# Designing a minibinder for a Bacteroidota SDR family oxidoreductase

Target oxidoreductase: MVADISSLSGIEVLENVIAESGNKLDVLFLNAGIAVFDAIGQVTEEDFDAQFNTNVKGSFFTLQKLLPHLNNGATVLFTSSTVATASNLGSAVYAATKGALNKIAQVAANELVDRQIRLNIVSPGPVKTEGFDRAVASEEAKDYLASAVAMQRLGVPNEIAETVLFLASSKASFIAGTELLVDGGYTNYARK

Starting binder, 63 residues: MRSRSKDDDDESDRYALLLLKDIVRLQKERGEKRKVLMAVPPMTNKEYEEEFISLRIDQLSSN

Modelled complex:
């Protein structure tokens, strides 16, 4: 069931579905992220609030409400973004929400260690979807974005999925409280 | 210039769906039994939403 995590009532619906299932979770992957890009002078209050309500408030209270439904030893993962570090034009509000999310995750990671819950942050760079060809107006934009990635290509969803499952696995047992960039070198490579 | 377009919402919904499909596929290939919940914003594309819900139900009830 998909619930509106931009509000507490939507989060309560999600919690009730989990509680009624009788299942406890081994992995909570908070992939709450909407992005609206605009210059600072063009940002509307509506778009500002939507991004904070979903990305920050929604993630925080989803974690809070689902904590009793996590097994001890579970893994929590937050999807952040390279924009939490990289200062991309048009990203002021989105980037601010991801910066806030990163700090929330860091504090939560410290708090949850007593339950043997590892909490980490996944920060993807630009990712394309399979079969996406509605980039007619933006094929040049896709080429430009790929050229900004050190590896000269966009990532694919499978590369993020692999990272999520790795961080959730016992192979990552000593990885905790970190932000892992999955971005093909987008953020940290010097521009040539 | 203002806010999200329908095309931006569809791409966001499709990304979330493809990510969940890859997680589910990899878990099946590896015999993974851990219960994973992927929490996402509400989807606006109803076809993607229906497929996402179906995959989540299967994932939570597999065991």

The binder's first helix lies across the target's Thr129 loop and the helix spanning Pro157 to Leu165. A binder strand pairs with the target strand around Val27 and Phe29, and the second helix meets the target's N-terminus.

All structures and binding effects here are computed, and only experiments could confirm them. Each trial mutates the template, meaning the best binder so far.

## Trial 1

Q: Is the R2Y, P41Q variant a weaker or stronger partner for the target?

A: Stronger, the prediction suggests, and it becomes the template. In the loop after the binder's strand, Pro41 touches target Ala32, Ile34 and Thr54. Gln41 keeps Ile34 and hydrogen-bonds to the target's Gly33 backbone, which proline cannot do. Binder position 2 merely trades a graze of target Asp38 for one of Phe37. Either mutation could be responsible.

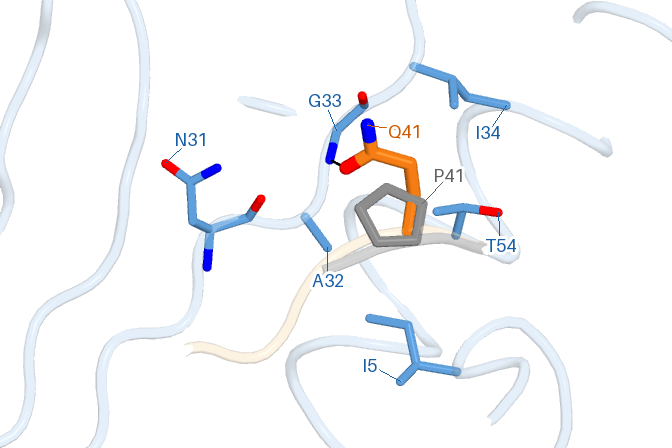
P41Q near target Ala32, Gly33 and Ile34, with the old side chain gray, the new one orange and target residues blue. Only one of the repeated predictions is pictured each time, with dashes for its possible hydrogen bonds; the text follows the consensus of the predictions, so the two can differ.

## Trial 2

Q: True or false: the Y2G, K35R, I53V variant would outperform the template in binding.

A: False, it is predicted to underperform badly, so the template stays. The shorter Val53, in the binder's second helix, keeps target Met1 but loses Val2. Binder Arg35 preserves lysine's contacts, and position 2 remains peripheral. Reduced hydrophobic cover of the target's N-terminus may contribute, but the contacts hardly explain so large a drop.

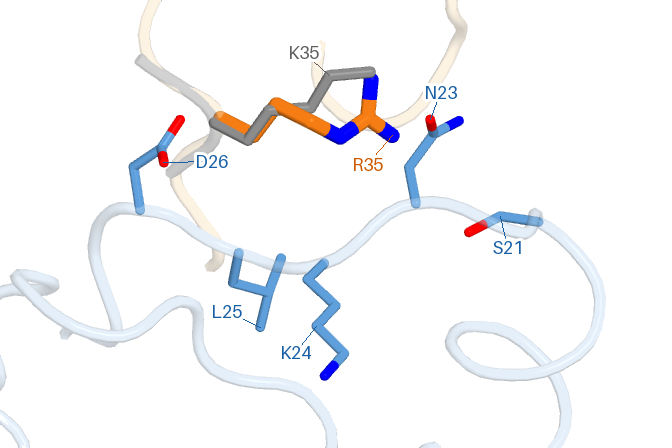
K35R beside target Asn23, Leu25 and Asp26.

## Trial 3

Q: Would D7A and R56Q leave the binder binding any differently from the template?

A: Yes, more strongly in the model, and both are carried forward. In the binder's second helix, Gln56 settles against target Leu14, which arginine only brushed. In the first, Ala7 grazes target Arg134, where aspartate had no steady contact. A neutral side chain may suit the leucine better, though neither mutation is tested alone.

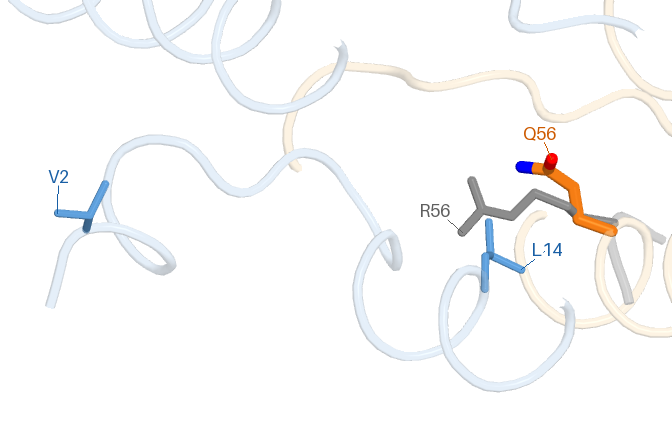
R56Q near target Val2 and Leu14.

## Trial 4

Q: Should I expect R34L and Q41P to boost binding?

A: No, expect essentially no change; the template stays. Binder Leu34, before the strand, gives up arginine's hydrogen bond to the target's Ala168 backbone and touches Val27. Binder Pro41 regains target Ala32 and Thr54 but loses the Gly33 bond, and the binder shifts. Neither hydrogen bond seems indispensable.

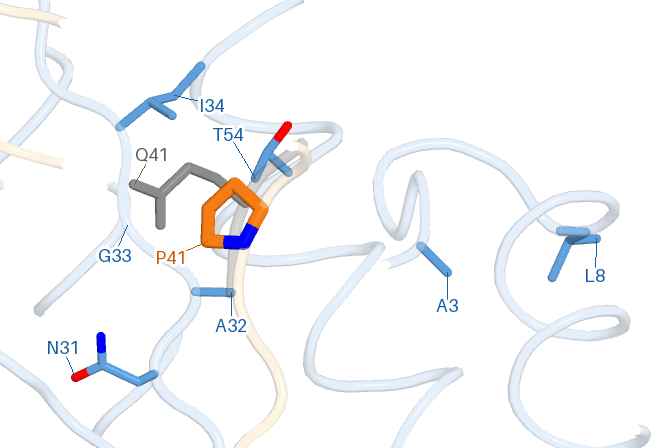
Q41P near target Ala32, Gly33, Ile34 and Thr54.

## Trial 5

Q: True or false: compared with the template, S5D, A39V and Q41A change binding very little.

A: False; predicted binding improves, giving a new template. On the binder's strand, Val39 keeps alanine's contact with target Leu30, reaches Leu14 and adds backbone pairing with Ala32. Valine favors strands and offers more hydrophobic surface, making it a plausible contributor. However, the binder also shifts, its Ala41 loses the bond to target Gly33, and position 5 still lacks a steady partner, so credit stays with the group.

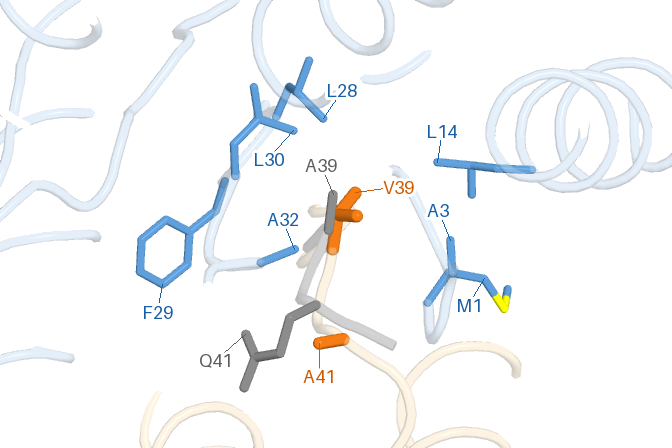
A39V and Q41A with target Leu14, Leu30 and Ala32.

## Trial 6

Q: Do R14L and D22N do anything to binding at all?

A: Not really, they are computed to be neutral and are not kept. In the binder's first helix, Leu14 retains target Thr129 but loses Gly131. Binder Asn22 still touches target Asn158, without aspartate's bond to its backbone. Neither charge appears essential.

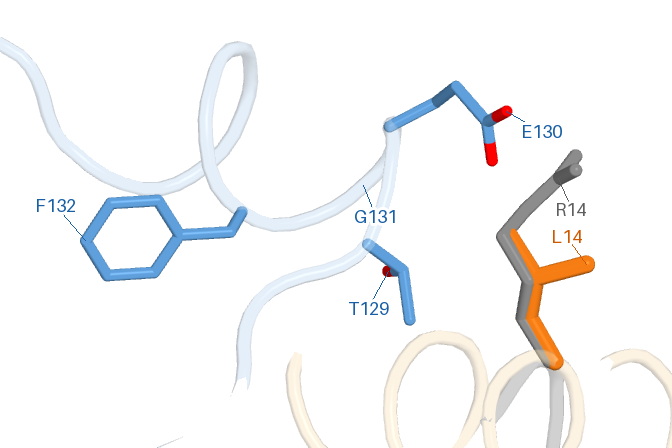
R14L beside target Thr129 and Gly131.

## Trial 7

Q: Is the R25E, E49Q, L60R variant a weaker or stronger partner for the target?

A: Much weaker, by prediction, so it is discarded. In the binder's first helix, Glu25 loses arginine's hydrogen bond to target Asn158. In the second, Gln49 keeps target Val2, while Arg60 replaces leucine's light contacts around target Ile18 and Leu25 with a bond to Ser21. The new acid at 25 may be repelled by nearby target Glu162, but no single cause is isolated.

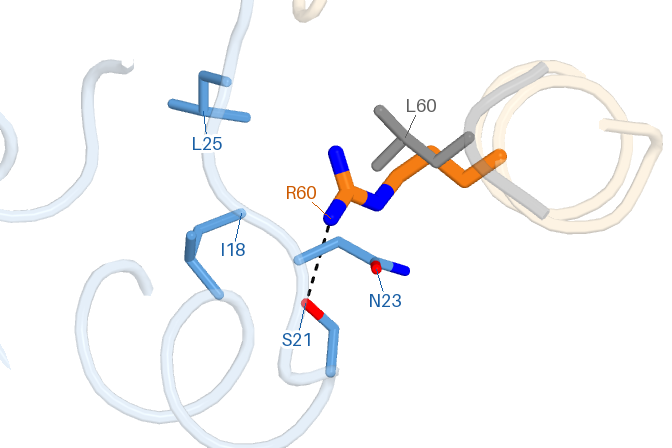
L60R near target Ile18, Ser21 and Leu25.

## Trial 8

Q: True or false: the V36F, F52E variant would outperform the template in binding.

A: False, it is expected to fall far short, and the template stays. On the binder's strand, Phe36 extends beyond target Val27 to Phe29, Val164 and Leu165. In its second helix, Glu52 abandons phenylalanine's contacts with target Met1 and Val2. A charge probably suits that hydrophobic spot poorly, though the new ring could also crowd the interface.

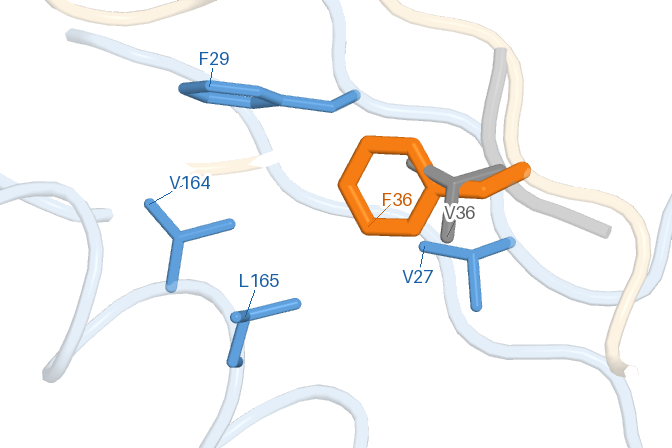
V36F among target Val27, Phe29, Val164 and Leu165.

## Trial 9

Q: Would D22E and E32W leave the binder binding any differently from the template?

A: No, essentially no differently in the model; neither is kept. Binder Glu22 still hydrogen-bonds to target Asn158, while binder Arg25 stops doing so. Trp32, in the loop after the first helix, turns a graze of target Leu165 into contact with Val27, Leu165 and Ala168, but binder Gln27 loses Leu165. Gains and losses may cancel. The Arg25 bond alone now seems unlikely to explain trial 7.

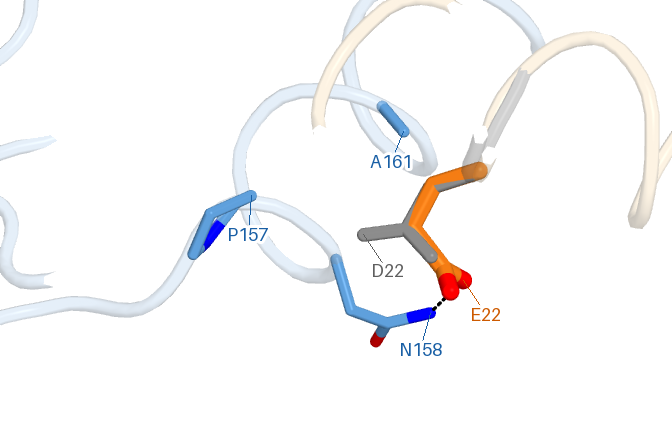
D22E beside target Pro157, Asn158 and Ala161.

## Trial 10

Q: Should I expect L18Q, E32R and L37Q to boost binding?

A: No, expect a steep decline; the template stays. On the binder's strand, Gln37 loses leucine's contacts with target Met1, Ile18 and Leu28, plus backbone pairing with Phe29. Binder Gln18 keeps target Pro157 but loses Thr129. New hydrogen bonds, from Gln37 to the target's Asp26 and Val27 and from binder Arg32 to its Leu165 backbone, apparently cannot replace the lost hydrophobic contact.

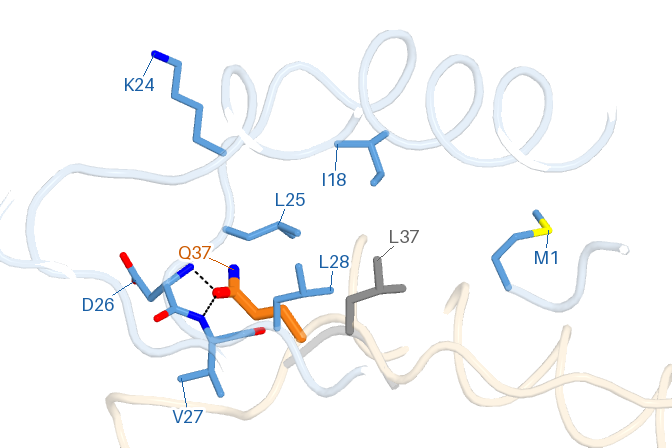
L37Q near target Met1, Ile18, Leu25 and Leu28.

## Trial 11

Q: True or false: compared with the template, A7K and L18F change binding very little.

A: True, according to the prediction, and the template is unchanged. In the binder's first helix, Lys7 loses alanine's contact with target Arg134, while Phe18 touches target Thr129 and Pro157 just as leucine does. That surface seems to accept either hydrophobic shape.

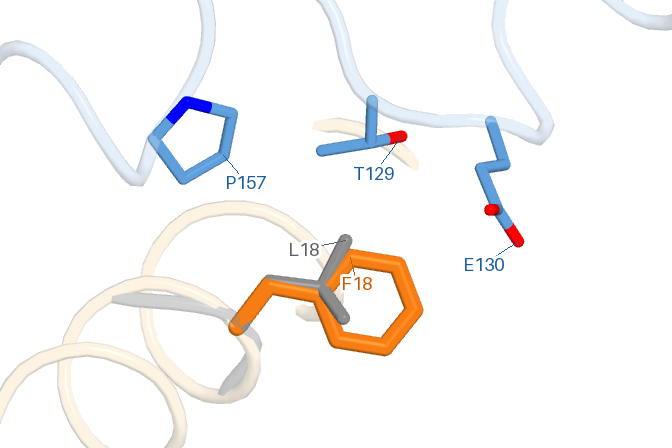
L18F against target Thr129 and Pro157.

## Trial 12

Q: Do R14K and R34L do anything to binding at all?

A: Not really, the modelled effect is neutral, so neither is adopted. Binder Lys14 keeps target Thr129 and exchanges Gly131 for Phe132. Binder Leu34 loses the bond to the target's Ala168 backbone, but still touches that residue and Asp26 and adds Val27. With trials 4 and 6, this suggests both positions are tolerant.

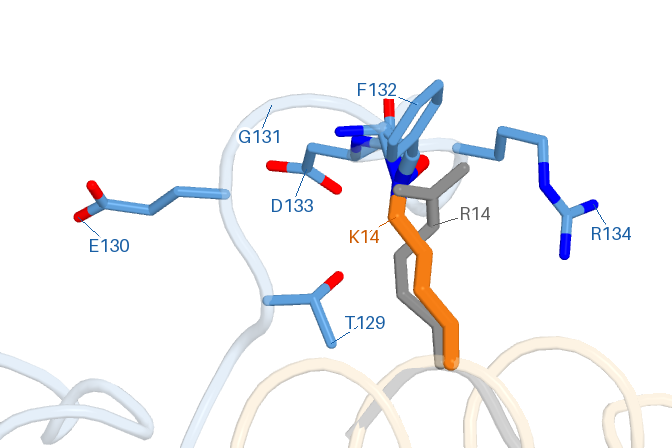
R14K near target Thr129, Gly131 and Phe132.

## Trial 13

Q: Is the L37V, M38E variant a weaker or stronger partner for the target?

A: Weaker, the model indicates, and it is set aside. Binder Val37 preserves strand pairing and contact with target Leu25, but no longer reaches Met1, Ile18 or Leu28. Binder Glu38 keeps methionine's contacts and adds a hydrogen bond to target Asn31. Valine may be too short, and a charge beside target Phe29 may also cost something.

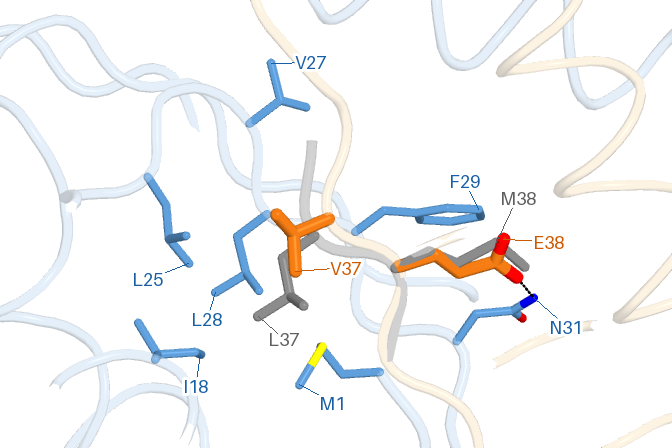
L37V and M38E with target Leu25, Leu28, Phe29 and Asn31.

## Trial 14

Q: True or false: the D22K, K35R, L37I variant would outperform the template in binding.

A: False, it is predicted to underperform, so the template stays. Binder Ile37 loses the same target residues as valine, hinting that leucine's shape matters as well as its size. Binder Arg35 loses lysine's bond to target Asn23 and the backbone bonds to Asp26 and Val27. Binder Lys22 touches target Asn158 without hydrogen bonding. Any of these could contribute.

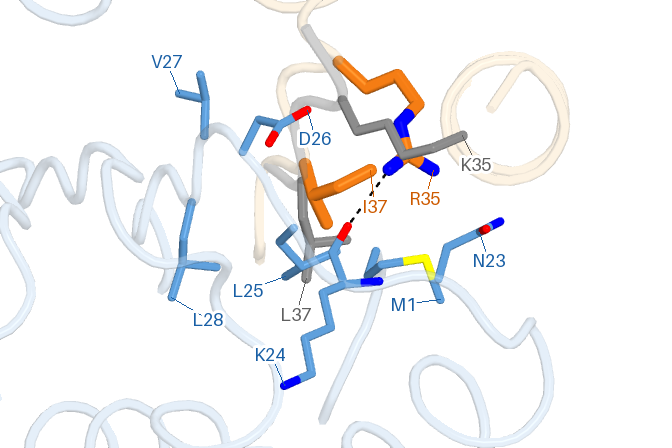
L37I and K35R near target Asn23, Leu25, Asp26 and Leu28.

## Trial 15

Q: Would I23M and R30G leave the binder binding any differently from the template?

A: Yes, far more weakly by prediction; both are dropped. Binder Met23 keeps isoleucine's contacts with target Phe29, Ala161, Val164 and Leu165. Binder Gly30 forfeits the salt bridge to target Glu162, and glycine may loosen the end of the first helix. That is a plausible cause, although the binder's strand region also loses its grip on target Met1.

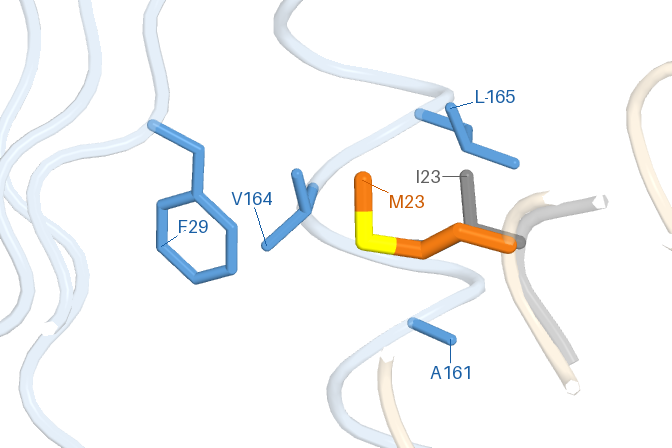
I23M among target Phe29, Ala161, Val164 and Leu165.

## Trial 16

Q: Should I expect K35D, M38A and V40H to boost binding?

A: No, expect a large decline; the template stays. Binder Asp35 loses the bonds to target Asn23, Asp26 and Val27, perhaps because it is repelled by Asp26. Binder Ala38 no longer reaches target Asn31, and His40 loses valine's contact with target Val2, though both keep their backbone pairing. The losses run along the whole strand and cannot be pinned on one mutation.

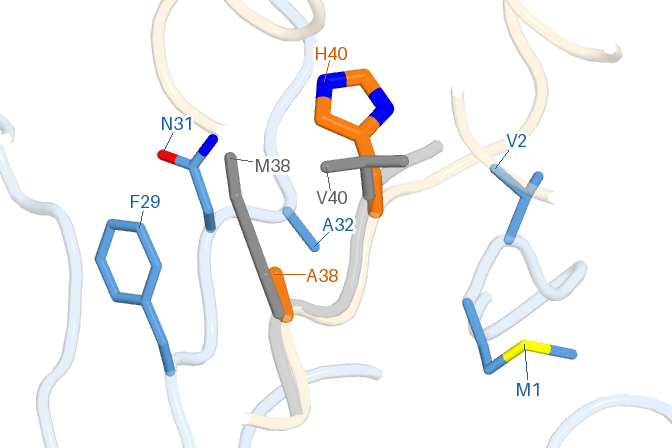
V40H and M38A near target Met1, Val2, Phe29 and Asn31.

## What this target wants

The best design comes from trial 5 and carries R2Y, S5D, D7A, A39V, P41A and R56Q. It is predicted to bind far better than the start, with a confidently modelled interface.

Final binder: MYSRDKADDDESDRYALLLLKDIVRLQKERGEKRKVLMVVAPMTNKEYEEEFISLQIDQLSSN

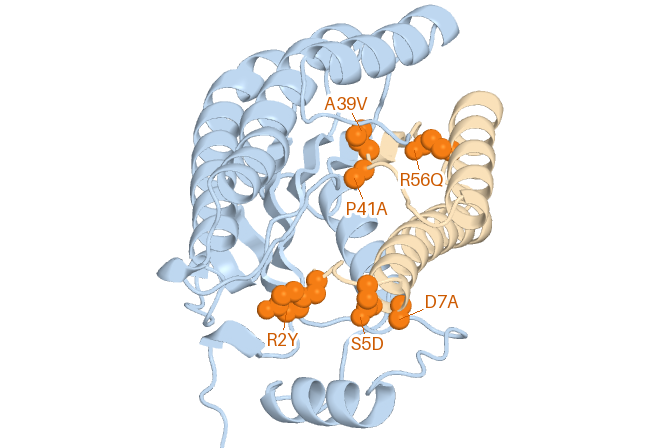
The final complex, with the target pale blue, the binder pale orange and side chains that differ from the start as orange spheres.

The predictions favor a binder strand that pairs with the target's Val27 to Ala32 stretch and its N-terminus. Lys35 anchors one end, Leu37 reaches target Ile18, Leu25 and Leu28, and Val39 meets target Leu14 and Leu30. Binder Met38 and Val40 add hydrophobic contact.

On the binder's first helix, they favor hydrophobic side chains at 18, 19, 23 and 26, facing the target's Pro157 to Leu165 surface, with Arg30 opposite target Glu162. On the second, they favor Phe52 and Ile53 over target Met1 and Val2, with neutral Gln56 alongside. Binder positions 14, 34 and 41 look more forgiving.

Since mutations always come in groups, the cautions are inferences. The predictions favor avoiding replacement of the binder's Leu37 or Lys35, acids at 25 or 52, and glycine at 30. They also favor preserving hydrophobic fit and strand pairing over adding hydrogen bonds at their expense.